Tuning a minibinder against an Asp23 family protein

The starting design is an 84-residue minibinder that lays its first strand alongside a strand of its target, an Asp23 family protein from Microlunatus. Every structure and binding outcome described here is computed, and nothing has been measured.

Target sequence: MSATHAELRAATDDLRDRLAEATVAVDGVVRLEPTLRNALRRLQAGTTVLAGGQVARSAADGIELHRRVAVVDVVDVHVDLAVSPVRPASATARDVRAALTRVLRESGLEPGRLAVAVLSVER

Starting binder: SIDLKDLFGENDQDFKIIFEFDKDGNLIAVEIYDKDDPDEYLLKIYKDKDGNIKVKRNPRFAELPEKIRKKLYEVALKIILENQ

Modelled complex:
Amino acid sequence: MSATHAELRAATDDLRDRLAEATVAVDGVVRLEPTLRNALRRLQAGTTVLAGGQVARSAADGIELHRRVAVVDVVDVHVDLAVSPVRPASATARDVRAALTRVLRESGLEPGRLAVAVLSVER
Amino acid sequence: SIDLKDLFGENDQDFKIIFEFDKDGNLIAVEIYDKDDPDEYLLKIYKDKDGNIKVKRNPRFAELPEKIRKKLYEVALKIILENQ
């Protein structure tokens, strides 16, 4: 692997970690659910989970990113959530969208399609 | 407002509900998928560019029990209407 590929992977992992942190901080989110796509991506990329617990690795597996080539870098984001029943799932989803948008813009990126999936409602 | 508990973990069917937003934060679609089939929605309720509510159904939606179809439709419709 070239240094350029390693640098891009590290930046993407860092973005995914920040998106995950912001998402789990939203009121009403119980947790992110890991996706099969991210598990396969990690196997294909040779990503290793280090002993000593990299803090964001499990939560970040619930964030799928797709960067589109354009004049401005636009990022599509998909998240899978378990949510609390204490507020409407649509309100929680809207707040997650806002958190994702904020993180993307702080990173110099623009939001594209933002999809917030609710897989369960848990107490 | 909307109770989603009956959609998850009840009976033999597991679903996920996807809220799609445009770049301005408007809710533009609610999609319901079989949790185990990520490639195609069962039911999609969305706003077209004029703001009209449209409905699309996968043929496999018709294969679901009537009680489940009714519930999924009611949930998705209520969500899109509440987020006008």

Binder I17, F19 and F21 form backbone hydrogen bonds with target V118, V116 and L114, respectively. The two phenylalanines also reach the target helix carrying A93, while the binder's first helix rests near target V121. Each candidate is built on and compared with the reference, the best design so far. Substitutions always refer to the binder.

The first candidate combines L4A, I17M, E20L and K23R, which are predicted to be tolerated, with no real change. In the binder's first helix, A4 still touches target A89 and V121, and on the strand M17 keeps the backbone bond. L20 trades a salt bridge with target R113 for packing against R113 and A115, which suggests that the charge is dispensable. The reference stays.

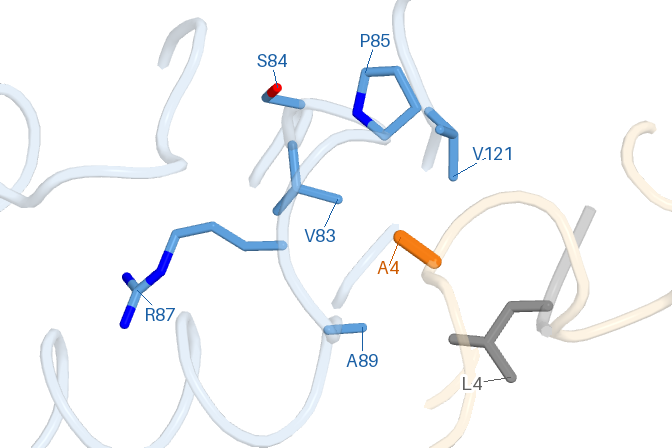
L4A near target P85, A89 and V121, with the old side chain gray, the new one orange and target residues blue. Here and below, any dashes link polar atoms that lie close in one sampled model; the description keeps to bonds found in a majority of the models.

With K5F, E20Y, F21Q and K23D, predicted affinity is much lower. The binder has no reliable placement, so its new contacts cannot be read. Polar glutamine may be a poor substitute for the ring that lay against target A93, R94 and R97, but any of the four changes could contribute.

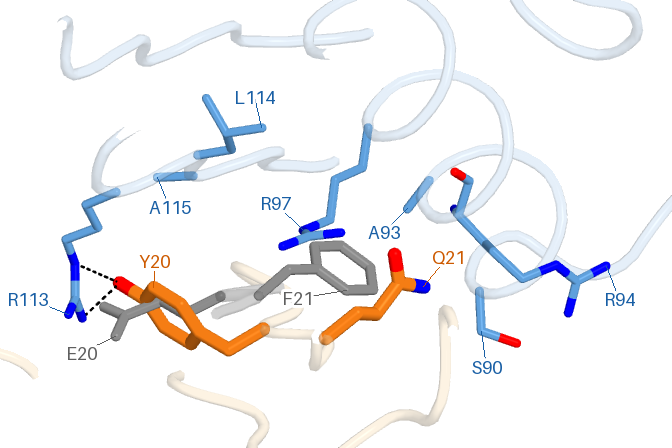
F21Q and E20Y with target A93, R94, R97 and R113.

Pairing F19V with F21W gives a far poorer predicted binder. Again the position of the binder is uncertain. Both strand residues facing the target helix change together, one shrinking and one growing, so their effects cannot be separated here.

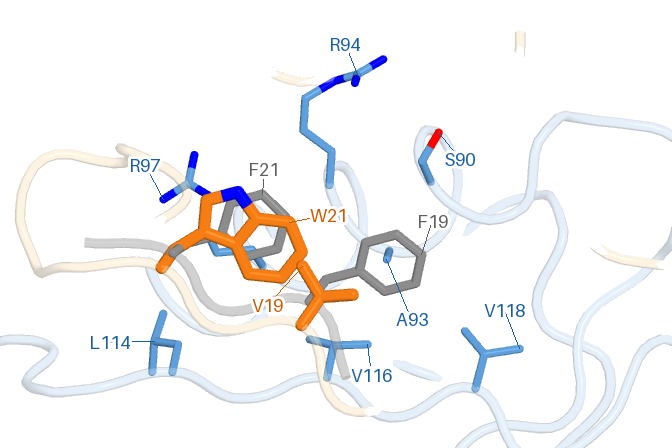
F19V and F21W with target S90, A93, R94 and V116.

Next come F8M and L27P, and the modelled interaction gets weaker. Binder F8 spanned target V118 through V121, whereas the flexible methionine reaches only V121. Proline also gives up the binder loop's faint contact with target R94. Thinner packing is a plausible cause.

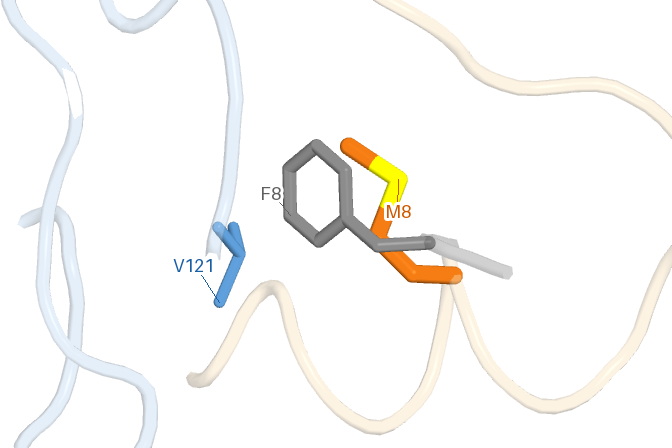
F8M beside target V121.

F19H with L27W is predicted to be severely damaging. No dependable arrangement emerges. Histidine may be too polar for the patch that binder F19 covered at target A89, S90, A93 and V118, although the bulky tryptophan in the loop could also interfere.

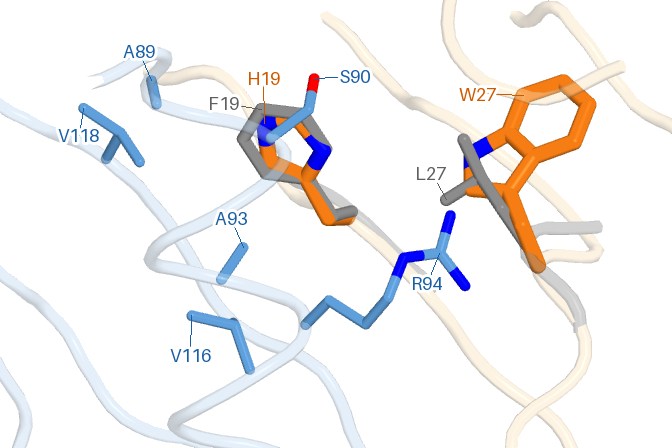
F19H and L27W with target A89, S90, A93 and R94.

For F19L and L27V, predicted affinity is lower. Binder L19 holds its backbone bond to target V116 but loses the ring's packing, while V27 only grazes target R94. Binder K35 also lets go of target L119, and a new salt bridge from binder E82 to target R94 apparently does not compensate.

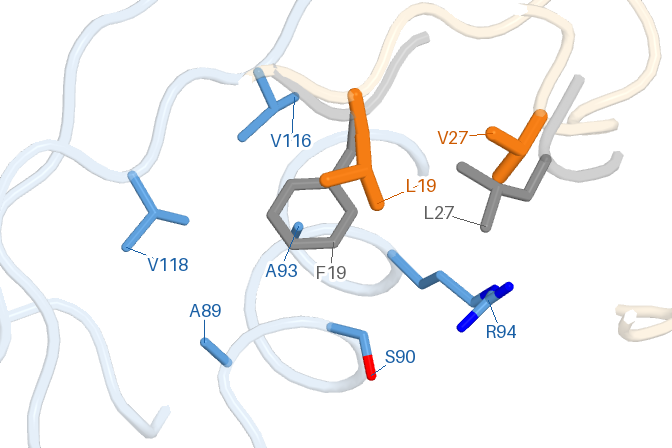
F19L and L27V with target A93, R94, V116 and V118.

The candidate carrying K5W, F19I, G25E and L27Y is a poorer predicted binder. Binder I19 packs against target A93 alone, and W5 leaves target P85 and V121 for R123. The two loop substitutions offer almost no contact, so the net effect seems to be less nonpolar surface covered.

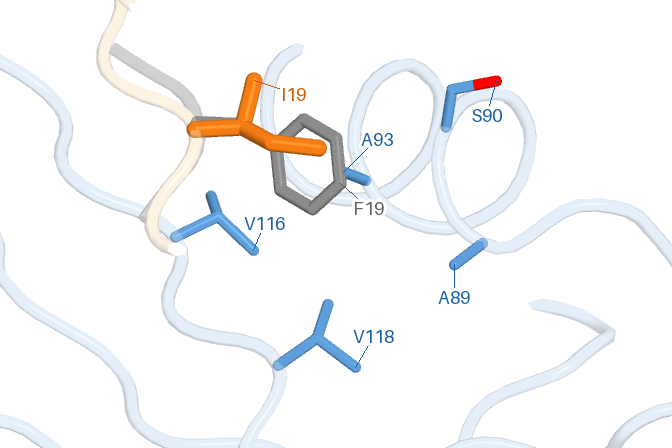
F19I with target A89, S90, A93 and V118.

With L4K, F19H, F21Y and L27T, the modelled interaction gets much weaker. The complex cannot be placed with confidence. Three hydrophobic interface residues gain charged or polar groups, which would be costly to bury without partners, though no single one can be blamed.

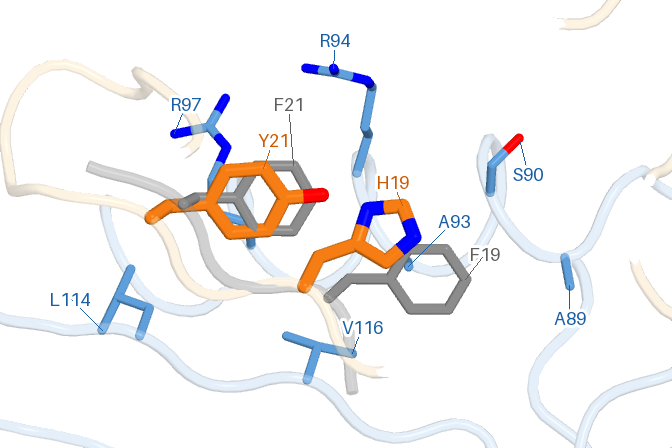
F19H and F21Y with target S90, A93, R94 and R97.

I18V together with F21W is predicted to be advantageous. Binder W21 keeps the contacts with target A93, R94 and R97 and also reaches V116. A broad indole ring plausibly suits a small alanine flanked by long arginine side chains. Binder V18 retains target A117 but releases A115. This becomes the reference, and it suggests that F19V was the main trouble in the earlier tryptophan candidate.

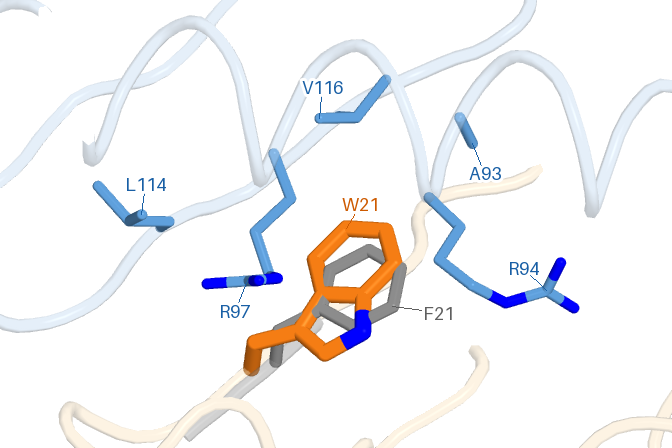
F21W with target A93, R94, R97 and V116.

D22S and E31Q make a poorer predicted binder. Serine brushes target G112 just as aspartate did, and glutamine loses a marginal contact with target R113. Removing two negative charges near an arginine-rich surface may matter, but the direct contacts explain little.

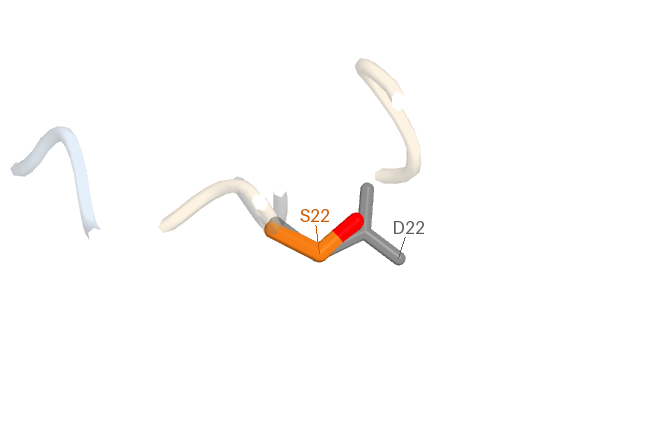
D22S, with no target residue close enough to draw.

After F8L and E20G, predicted affinity is lower. Binder L8 makes no lasting contact where phenylalanine touched target V121. Glycine removes the salt bridge to target R113 and puts no packing in its place, and its flexibility may also loosen the binder's pairing strand.

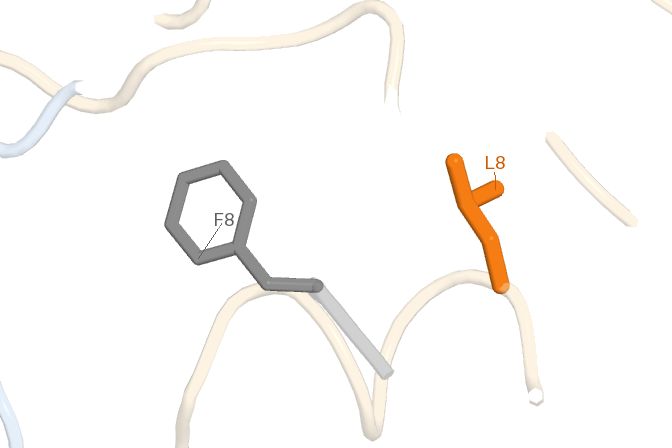
F8L, with no target residue near enough to show.

The pair I17Y and N83Q is predicted to be damaging. Tyrosine preserves the strand's backbone bond to target V118 without adding any packing. In the binder's last helix, the longer glutamine loses the hydrogen bond that asparagine made to target R94, a possible reason for the decline.

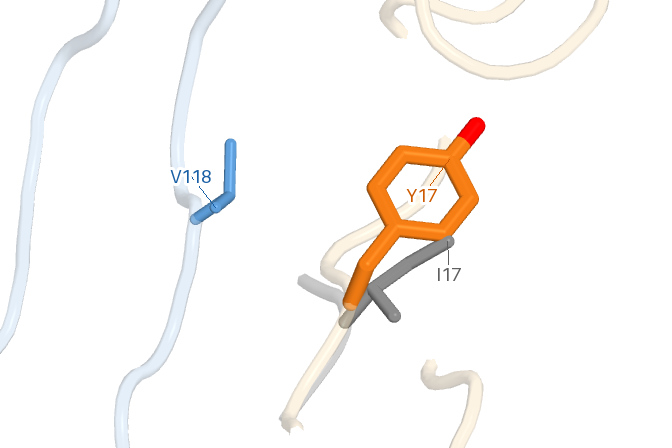
I17Y beside target V118.

With I17V and V75M, the modelled interaction gets stronger. Binder V17 makes the same backbone bond, and M75, in the last helix, has no consistent target contact. The visible gain lies elsewhere, as binder K23 forms a backbone hydrogen bond with target G112 and extends the strand pairing. The substitutions may act indirectly, through the binder's own packing. Both pass into the new reference.

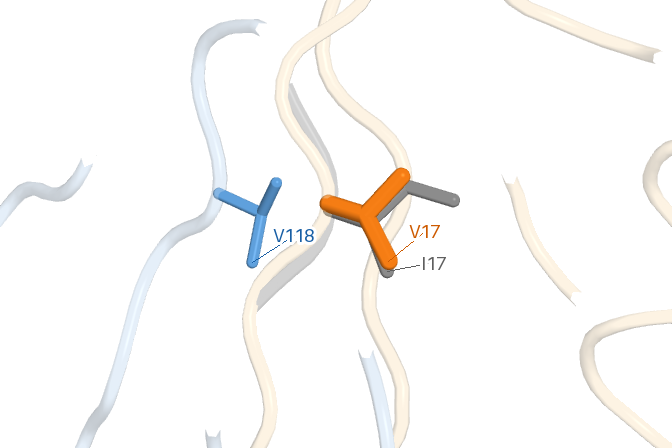
I17V beside target V118.

A candidate with D3A, L4V, D22L and I79T is a poorer predicted binder. The shorter V4 no longer reaches target A89, and T79 only skims target S90, where isoleucine packed. Binder positions 3 and 22 had little contact to begin with, so the lost packing at the start of the target helix is a likely contributor.

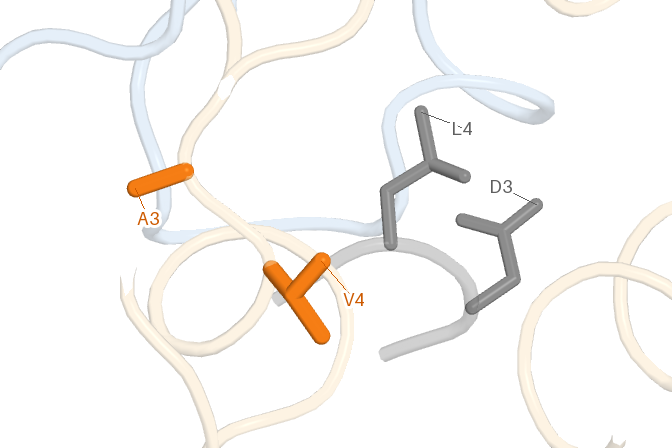
L4V and D3A, with no target residue within drawing range.

For F19Y and I79K, predicted affinity is far lower. Binder Y19 keeps target S90 and A93 but loses V118, while K79 gains a hydrogen bond to target S90. These modest shifts do not account for so large a drop. A buried hydroxyl, or a positive charge close to the target's arginines, may be responsible.

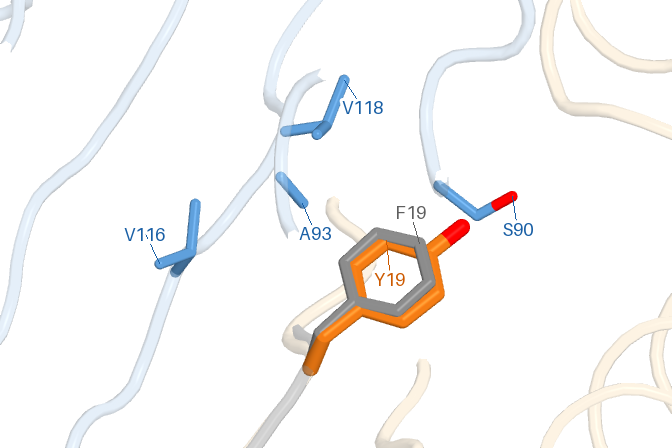
F19Y with target S90, A93, V116 and V118.

K5N, F8L, Q13N and E20I together give a better predicted binder. Binder K5 sat near the like charge of target R123, whereas N5 hydrogen-bonds to the backbone of target R87 and A89 and packs against P88 and V121. A short amide is well suited to such exposed backbone groups. Binder L8 now touches target V118 and V121, N13 keeps S120 but loses a hydrogen bond to V121, and I20 replaces the R113 salt bridge with packing. F8L also appeared in a poorer candidate, so its value may depend on the accompanying changes. All four enter the reference.

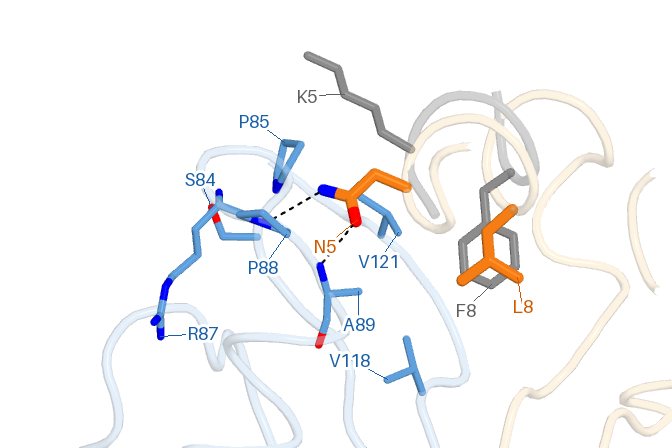
K5N and F8L with target R87, P88, A89, V118 and V121.

V17I with K23Y is predicted to be damaging. Binder I17 still pairs with target V118, but Y23 loses the backbone bond to target G112. That bond appeared when valine arrived at binder position 17, so either the reversal or the tyrosine could be disturbing it.

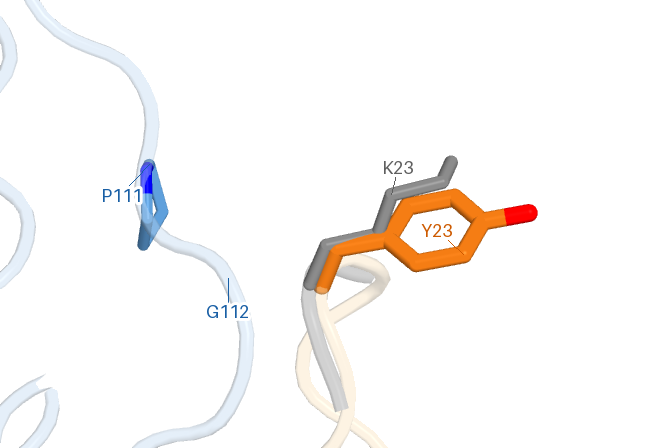
K23Y near target P111 and G112.

F19L and K35E are predicted to be tolerated, leaving the design about level. Binder L19 keeps target S90 but loses A93, and E35 gives up lysine's hydrogen bond and packing with target L119. The contacts do not explain why these losses cost so little. The reference is kept.

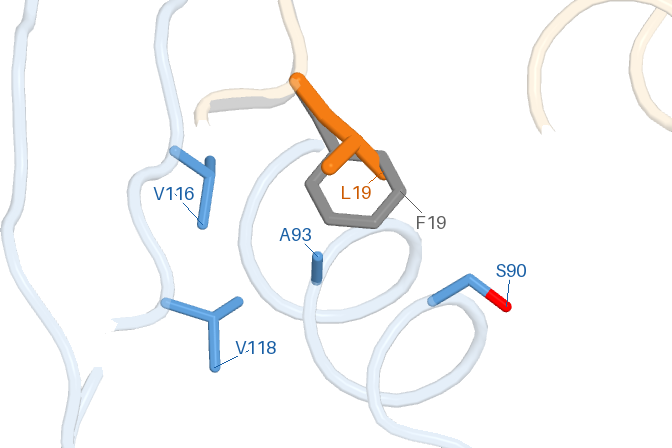
F19L with target S90, A93, V116 and V118.

With N5L, V18A, F19L and I20M, the modelled interaction gets much weaker. Leucine at binder position 5 cannot make asparagine's side-chain hydrogen bonds and hardly reaches target V121. Binder A18 keeps target A117, L19 again loses A93, and M20 moves from R113 to A115. Since F19L was just tolerated, the loss of N5 is a reasonable suspect, though it is not isolated.

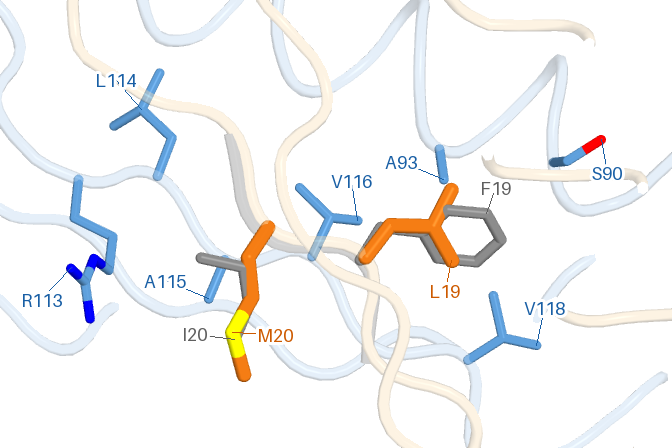
F19L and I20M with target S90, A93, R113 and A115.

The best design overall carries K5N, F8L, Q13N, I17V, I18V, E20I, F21W and V75M. It is a far better predicted binder than the start, with a confidently modelled interface.

Final binder: SIDLNDLLGENDNDFKVVFIWDKDGNLIAVEIYDKDDPDEYLLKIYKDKDGNIKVKRNPRFAELPEKIRKKLYEMALKIILENQ

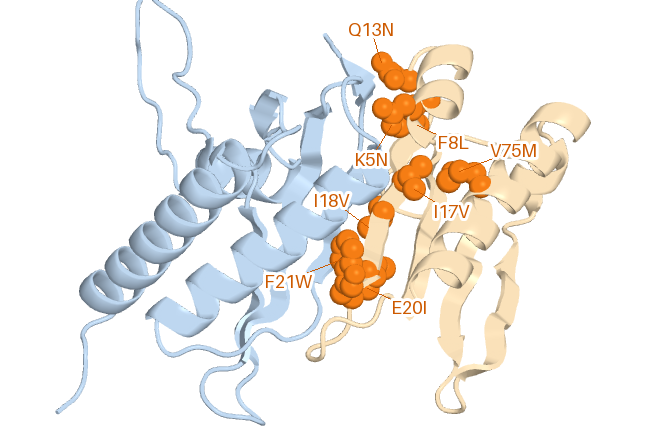
The final complex, with the target pale blue, the binder pale orange and side chains that differ from the start as orange spheres.

For this target, the predictions favor a strand whose backbone, at binder positions 17, 19, 21 and 23, pairs with target V118, V116, L114 and G112. Toward the target helix, they favor phenylalanine at binder position 19 and tryptophan at 21. Leucine at 19 is tolerated in one setting, but every candidate with histidine, tyrosine, valine or isoleucine there fares worse. The best design has valines at 17 and 18, and position 20 can meet target R113 with either a salt bridge or hydrophobic packing.

In the binder's first helix, the preferred combination is leucine at 4 and 8, covering target A89, V118 and V121, with asparagine at 5 bonding to the target backbone. The predictions also lean toward keeping binder K23, I79 and N83. They argue against polar side chains at 19 and 21, glycine in the pairing strand, and changes that give up the backbone bonds at either end of the interface.